# Substitutions in a minibinder against a DUF1540 protein

The target is a DUF1540 domain-containing protein from Bacillota: MANLKCVVENCTYNKDCLCSKGDIMVGGKHACDCDGTCCESFAQKREGRESFSNSLSHPSHTISIDCEAVKCIYNSNYKCVADHVDIKGCGASDCRETACATFSEK

Its site combines short helices with loops, offering exposed backbone and several acidic side chains.

The starting binder has 90 residues: PSREAVEALREVIREIVSGRRENRLAKRALRLAQKVGVDAAIDVYIRVAEEHGSPEAREFIERFREAKRRRISFDEFNRLKREFLEAARR

Modelled complex:
């Protein structure tokens, strides 16, 4: 579990720079830097559509993070073991426009 | 907008349309579009759609022209360009 900060405010799961999804997947199995990664769980907000899960709970400070970026020093058996993870990509319309800013190559 | 930034955006979009789908390339295109602004970015996407030539891509040319006339927001532009990129197969 990691403390997550996410600046992707147009993601449906983003609540005050926290994530209301219980777990996320970070992609980019060949990534050599943060720009090669992505938050595969990104879902762009749609006007007029609300998820019941979004209306019922406050986002957690901690989140479970699965990660395919095996070159990251924080990747342990496809799980993120970092204490703090930042997700960037303000203005993203697609998951490929997001990134794990905490990525650090071995 | 910078001529260099507009040309760089065009080059990156051509790479994406030709089949390169890397996360880094998508991010570079987004950053360049933000730098040049919606109006100039739409002109670049129109040019790339014309060069692509497929029926799917040509359908977007008029949609981009209308978007420019309506002076759409960056968020609206991002949704439209994502649809275009998904429609392009090469």
């Amino acid at each position: 579990m990691a403390n997550l900060k996410c600046v992707v405010e147009n993601c449906t799961y983003n609540k005050d720079c926290l994530c209301s999804k219980g777990d996320i997947m970070v992609g980019g199995k060949h990534a050599c830097d943060c720009d090669g990664t992505c938050c595969e769980s990104f879902a762009q907000k749609r006007e007029g559509r609300e998820s019941f899960s979004n209306s019922l709970s406050h986002p957690s400070h901690t989140i479970s993070i699965d990660c395919e970026a095996v070159k990251c020093i924080y990747n342990s058996n496809y799980k993120c073991v970092a204490d703090h993870v930042d997700i960037k990509g303000c203005g993203a319309s697609d998951c490929r426009e997001t990134a794990c800013a905490t990525f650090s190559e071995k | 907008p910078s001529r260099e930034a507009v040309e760089a955006l065009r080059e990156v979009i051509r790479e994406i349309v030709s089949g390169r789908r890397e996360n880094r390339l998508a991010k570079r295109a987004l950053r360049l579009a933000q730098k040049v602004g919606v109006d100039a970015a739409i002109d670049v996407y129109i040019r790339v759609a014309e060069e692509h030539g497929s029926p799917e891509a040509r359908e977007f040319i008029e949609r981009f022209r209308e978007a420019k006339r309506r002076r759409i927001s960056f968020d609206e532009f991002n949704r439209l360009k994502r649809e275009f990129l998904e429609a392009a197969r090469r």

Binder helix 2 meets target D33, D35–C38 and R96–A99, while helix 5 reaches target Q44, G91, S93 and E97. All structures and outcomes here are computed predictions, untested by experiment. Each mutant is built from and compared with the reference, the best design so far.

## R82G

Problem: Does R82G cost any predicted binding?

Solution: No, predicted binding improves greatly, and this mutant becomes the reference. In helix 5, arginine lies against target S93 and hydrogen-bonds to its backbone, whereas glycine only grazes it. Binder N78 trades packing on S93 for a hydrogen bond to target E97, and binder N23 gains contact with target T37. Removing the long side chain may let the interface settle better.

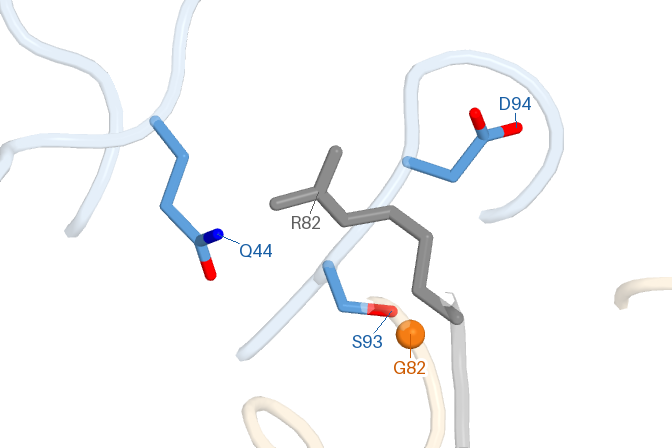
R82G near target Q44, S93 and D94, with the old side chain gray, the new orange and target residues blue. Only one of the repeated predictions is pictured each time, with dashes for its possible hydrogen bonds; some don't hold up in repeat predictions, and the text doesn't count them.

## A26I

Problem: Is A26I a favourable change for predicted binding?

Solution: No, it is unfavourable. Alanine in helix 2 rests against target R96, and isoleucine also reaches E97. However, binder N23 loses target T37, and binder K81 loses its hydrogen bond to target S93. The branched side chain may nudge the interface apart.

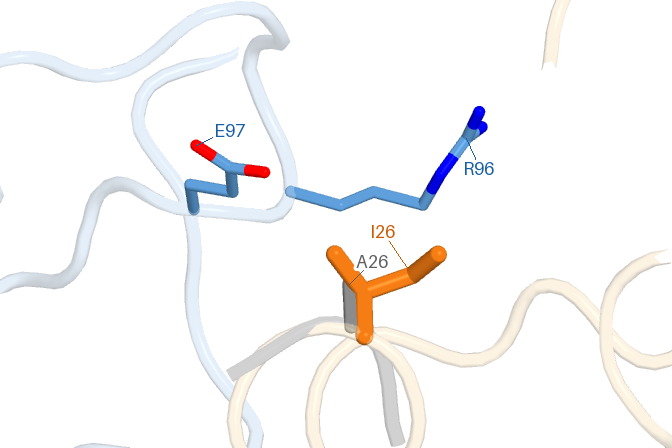
A26I beside target R96 and E97.

## A26L

Problem: Does A26L affect modelled binding?

Solution: It seems to: modelled binding weakens greatly. Leucine replaces the alanine against target R96, but the mutant cannot be placed reliably, so no contacts explain the loss.

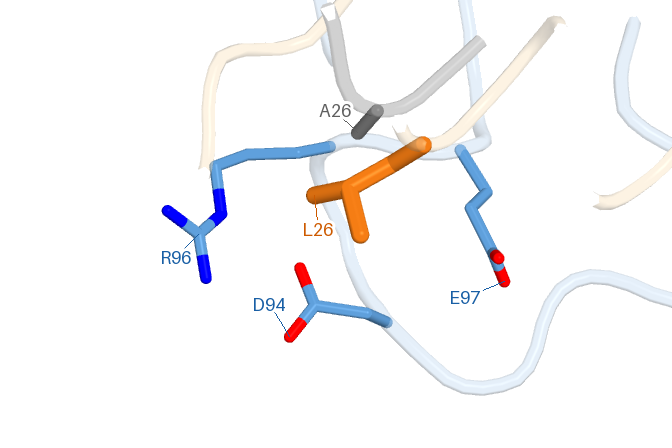
A26L near target D94, R96 and E97.

## N23D

Problem: Does N23D cost anything in predicted binding?

Solution: Yes, a great deal. This helix 2 asparagine hydrogen-bonds to the backbone of target G36 and nestles against G36, T37, C38 and R96. The mutant's placement is uncertain. Aspartate has a similar shape, but its negative charge and lack of an amide donor may be unsuitable here.

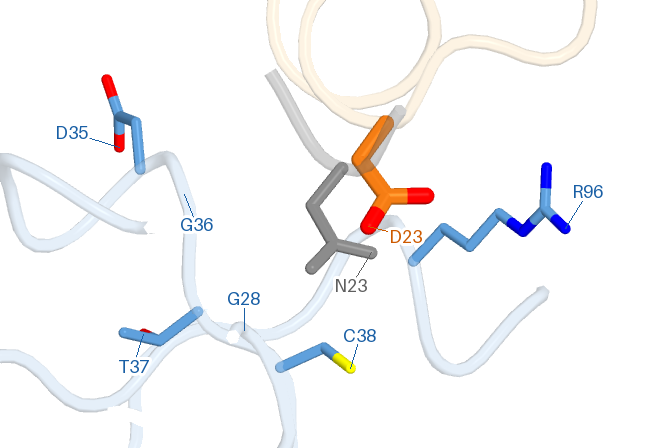
N23D among target G36, T37, C38 and R96.

## N23F

Problem: Could you say whether N23F favours predicted binding?

Solution: It is strongly unfavourable, and no dependable complex emerges. Phenylalanine's side chain cannot replace the hydrogen bond to target G36, and its ring may crowd the loop.

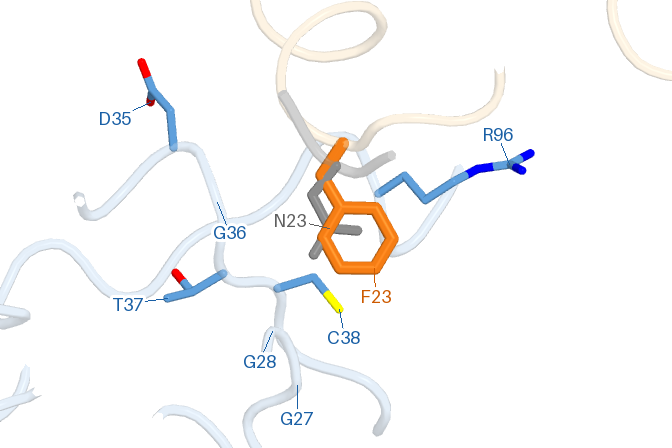
N23F near target G36, T37, C38 and R96.

## N78R

Problem: Does N78R change how well the binder is expected to bind?

Solution: Apparently so: expected binding weakens. Asparagine in helix 5 hydrogen-bonds to target E97 and the G91 backbone. Arginine bonds to the backbone of target C90 and G91 and forms a salt bridge with E97, while binder L30 loses its E97 contact. Extra contacts need not mean a better design.

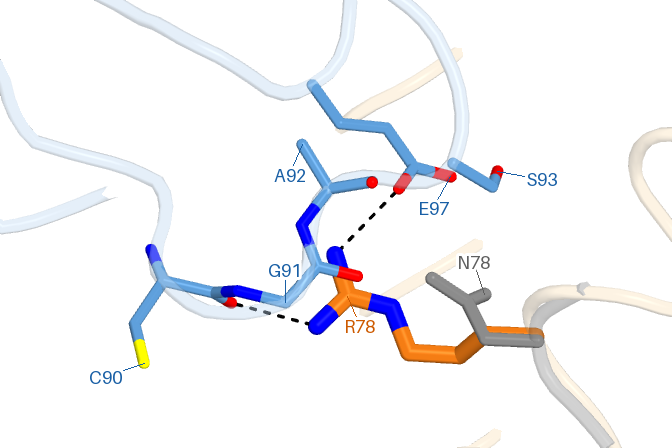
N78R beside target C90, G91 and E97.

## N23K

Problem: Is any predicted binding lost with N23K?

Solution: Yes, much is lost. Lysine still touches target T37, C38 and R96 but gives up G36, including the hydrogen bond. Binder R21 loses packing on target R96, and binder N78 its bond to target E97. New contacts elsewhere with target C90 and G91 apparently cannot compensate.

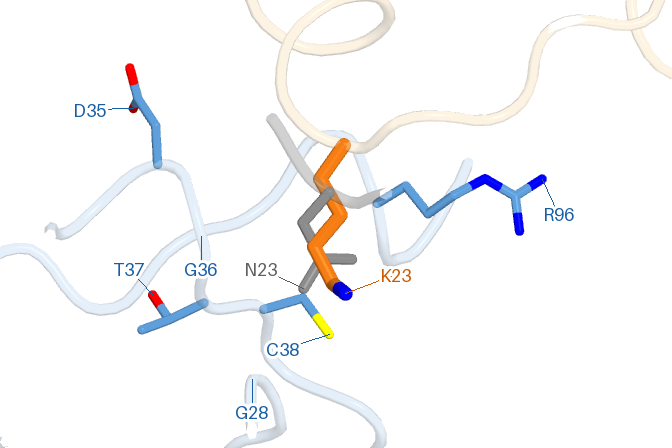
N23K among target G36, T37, C38 and R96.

## L30P

Problem: Is L30P favourable for modelled binding?

Solution: No, it is unfavourable. Both residues touch target E97, but binder N78 loses its bond to E97, and binder R31 approaches the similarly charged target K88. Proline lacks a backbone amide hydrogen and may distort helix 2.

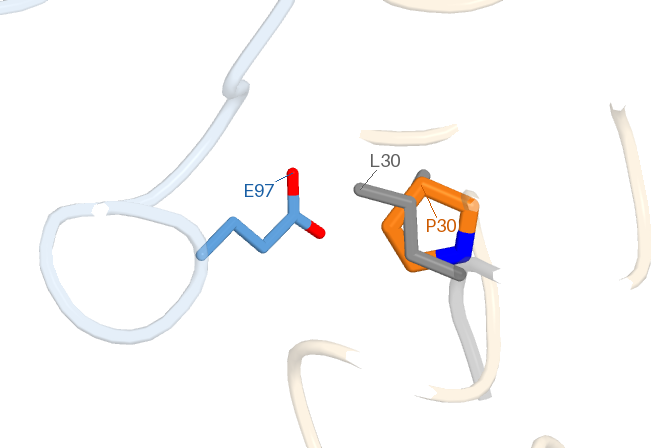
L30P beside target E97.

## R24Y

Problem: Can you tell whether R24Y affects binding?

Solution: It seems to: predicted binding falls sharply, with no reliable placement. Arginine in helix 2 forms salt bridges with target D33 and D35, and its backbone bonds to that of D35. Neutral tyrosine cannot pair charges with this acidic patch, a likely reason for the loss.

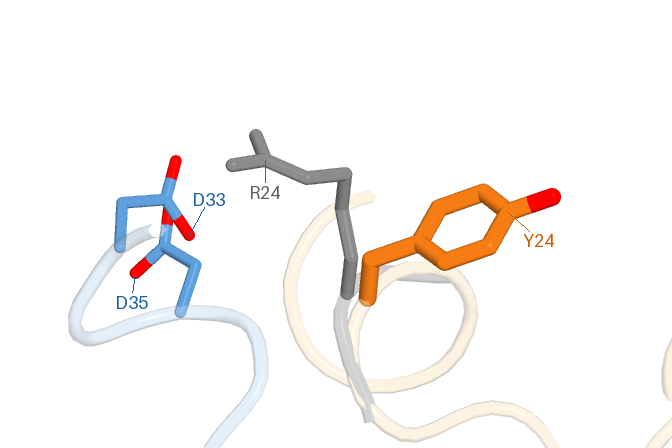
R24Y beside target D33 and D35.

## K81D

Problem: Does K81D carry a cost in computed binding?

Solution: Yes, a large one. Lysine in helix 5 hydrogen-bonds to target S93 and forms a salt bridge with E97. The mutant's arrangement is uncertain, but aspartate would probably repel that glutamate.

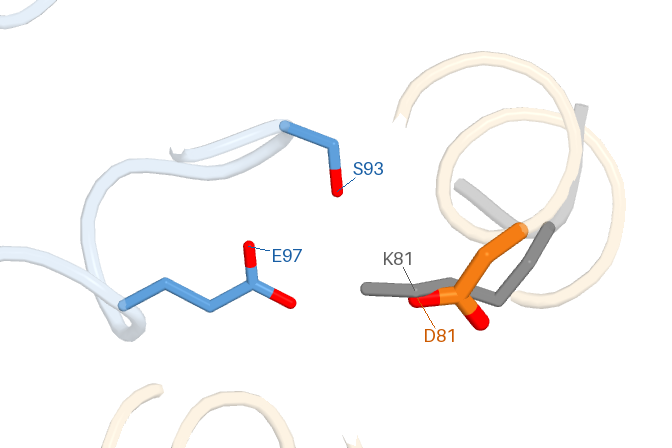
K81D laid onto the reference's pose, near target S93 and E97.

## D75Y

Problem: Would you call D75Y favourable for predicted binding?

Solution: No, it is unfavourable. Aspartate in helix 5 only brushes target G91, while tyrosine rests against target N10 and G91. Binder N23 loses target T37, though the contacts do not clearly explain the decline.

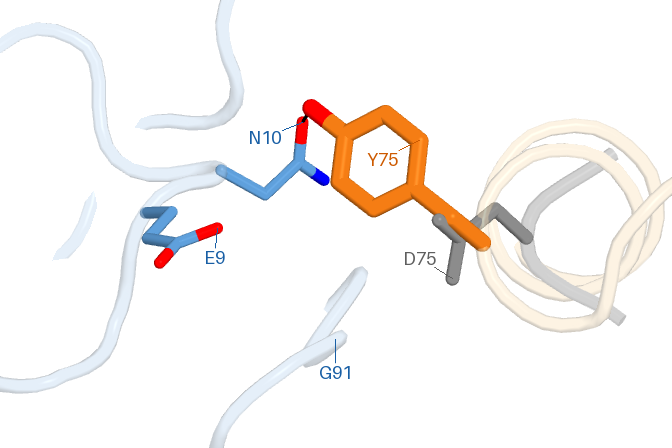
D75Y near target E9, N10 and G91.

## N23H

Problem: Does N23H influence modelled binding?

Solution: It appears to: modelled binding weakens greatly, leaving no trustworthy complex. Histidine can donate hydrogen bonds, but its ring may not match asparagine's geometry at the backbone of target G36.

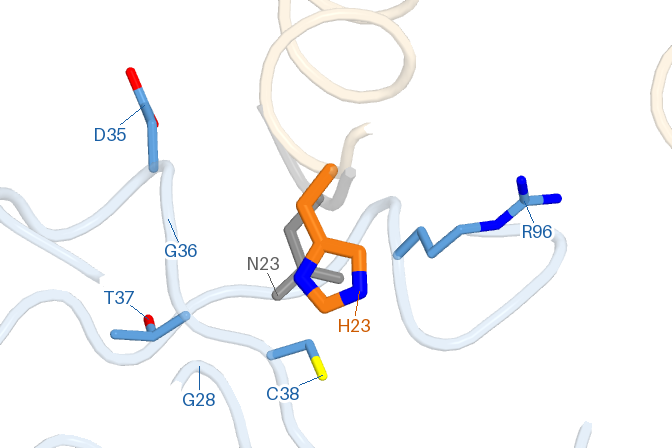
N23H among target G36, T37, C38 and R96.

## A26Y

Problem: Does A26Y cost us any predicted binding?

Solution: No, predicted binding improves, and A26Y joins R82G in the reference. Alanine touches only target R96, whereas tyrosine spans D94, R96 and E97. Binder N78 swaps its bond to target E97 for a backbone bond to S93, and binder N23 loses target T37. Since isoleucine and leucine fare worse, a flat ring with a polar tip probably suits this charged surface better than aliphatic bulk.

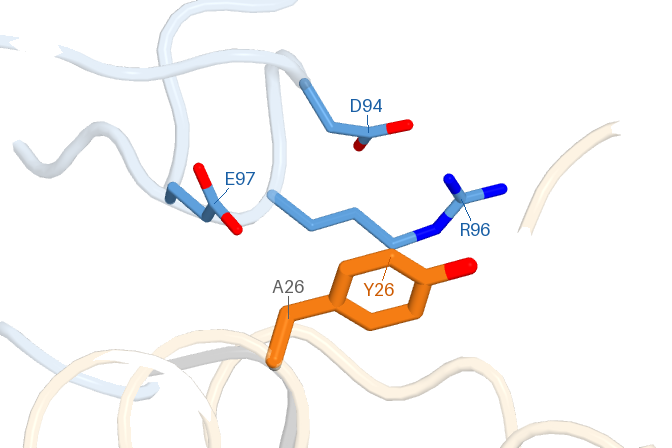
A26Y beside target D94, R96 and E97.

## N23Y

Problem: Is N23Y a favourable substitution for expected binding?

Solution: No, it is strongly unfavourable. Tyrosine covers target G36, T37, C38 and R96 but lacks the G36 hydrogen bond. Binder R21 also loses its backbone bond to target R96, although binder Y26 gains a bond there. As with lysine, packing seems unable to replace asparagine's precise fit.

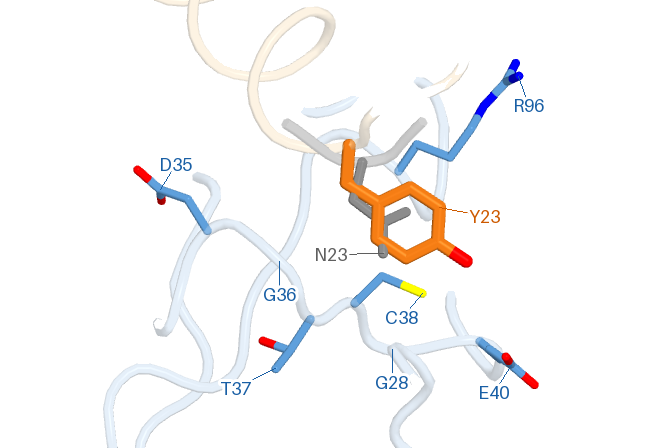
N23Y among target G36, T37, C38 and R96.

## Y26F

Problem: Does Y26F make a difference to predicted binding?

Solution: It seems to: predicted binding weakens. Phenylalanine keeps target R96 but loses D94 and E97, and binder R21 loses its backbone bond to R96. Only the hydroxyl is removed, suggesting that it helps seat the ring.

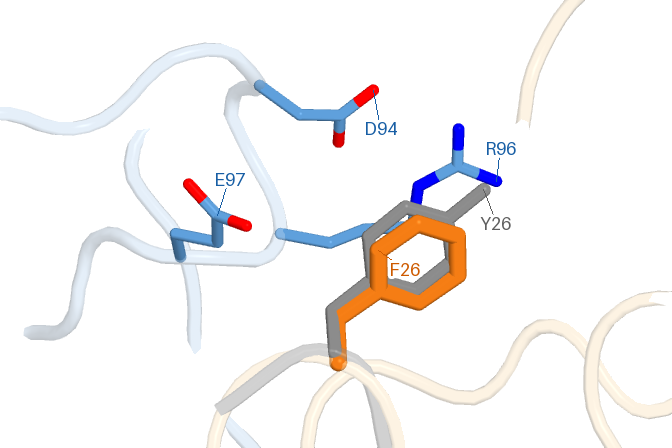
Y26F beside target D94, R96 and E97.

## L30K

Problem: Does L30K sacrifice any computed binding?

Solution: No, computed binding improves, and L30K enters the reference. Lysine preserves leucine's packing against target E97 and adds a hydrogen bond to the C90 backbone. Binder N78 regains its bond to target E97, while binder K81 loses its bond to target S93. Lysine's long stem and amine tip plausibly supply packing and polar reach together.

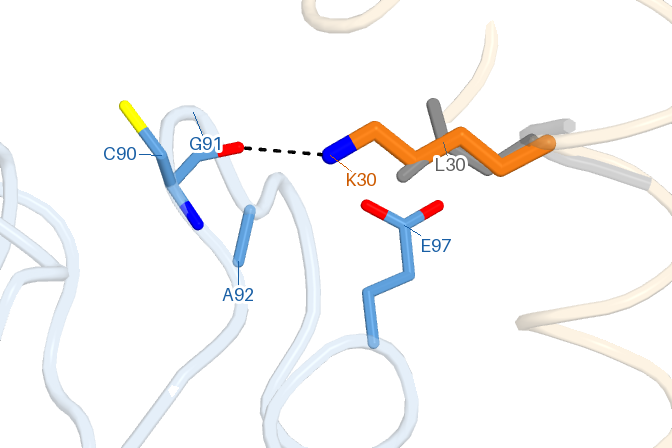
L30K near target C90, G91, A92 and E97.

## Y26D

Problem: Could you say whether Y26D favours modelled binding?

Solution: It is strongly unfavourable. Aspartate still touches target R96, but replaces the ring's packing on target D94 with a nearby negative charge. Repulsion and lost packing probably outweigh a new salt bridge between binder K30 and target E97.

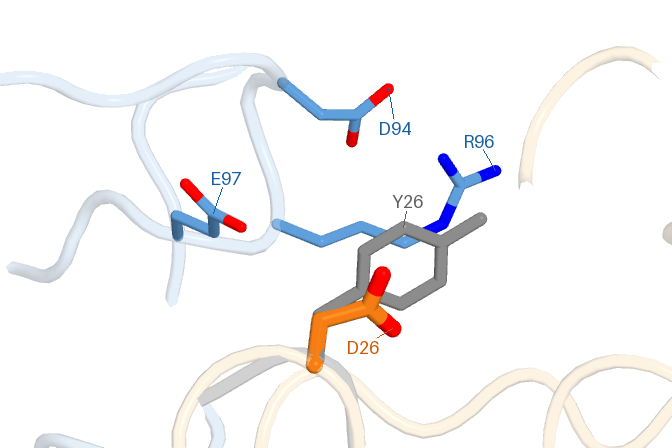
Y26D beside target D94, R96 and E97.

## K27R

Problem: Does K27R affect predicted binding?

Solution: It seems to: predicted binding drops steeply, and the mutant has no convincing placement. Lysine in helix 2 hydrogen-bonds to the backbone of target D35, T37, R96 and T98. Arginine keeps the charge, but its broad, flat tip probably cannot fit where the compact amine sits.

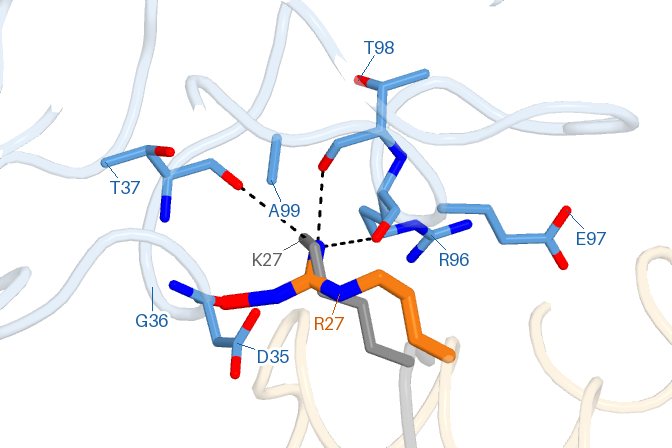
K27R among target D35, T37, R96 and T98.

## What this target wants from a binder

The best design carries R82G, A26Y and L30K: PSREAVEALREVIREIVSGRRENRLYKRAKRLAQKVGVDAAIDVYIRVAEEHGSPEAREFIERFREAKRRRISFDEFNRLKGEFLEAARR

Its predicted binding is far better than the start's, and its interface is modelled with confidence.

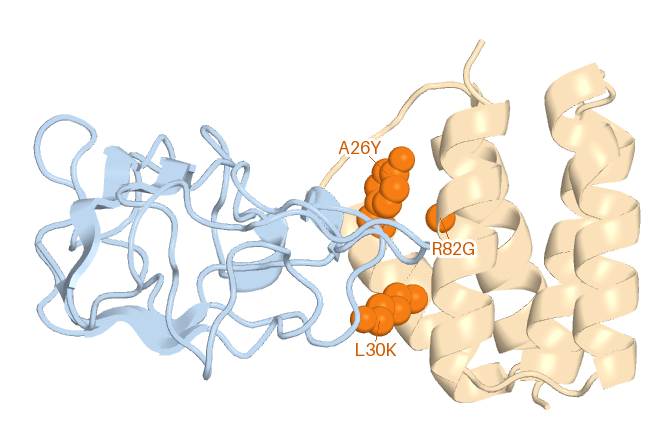
The final complex, with the target pale blue, the binder pale orange and side chains that differ from the start as orange spheres.

The predictions favour precisely sized hydrogen-bond donors facing the target's backbone. On binder helix 2, K27 bridges both main stretches of the site and N23 engages target G36. Every replacement tried at either position fares far worse. The same helix does best with arginine at 24 beside target D33, tyrosine at 26 across target D94 and R96, and lysine at 30 reaching target C90.

On binder helix 5, the predictions favour asparagine at 78, lysine at 81 opposite target E97, and glycine over arginine at 82.

They argue against aspartate at binder positions 26 and 81, branched aliphatic side chains at 26, proline at 30, and the larger residues tried at 75 and 78, which add contacts while others slip away.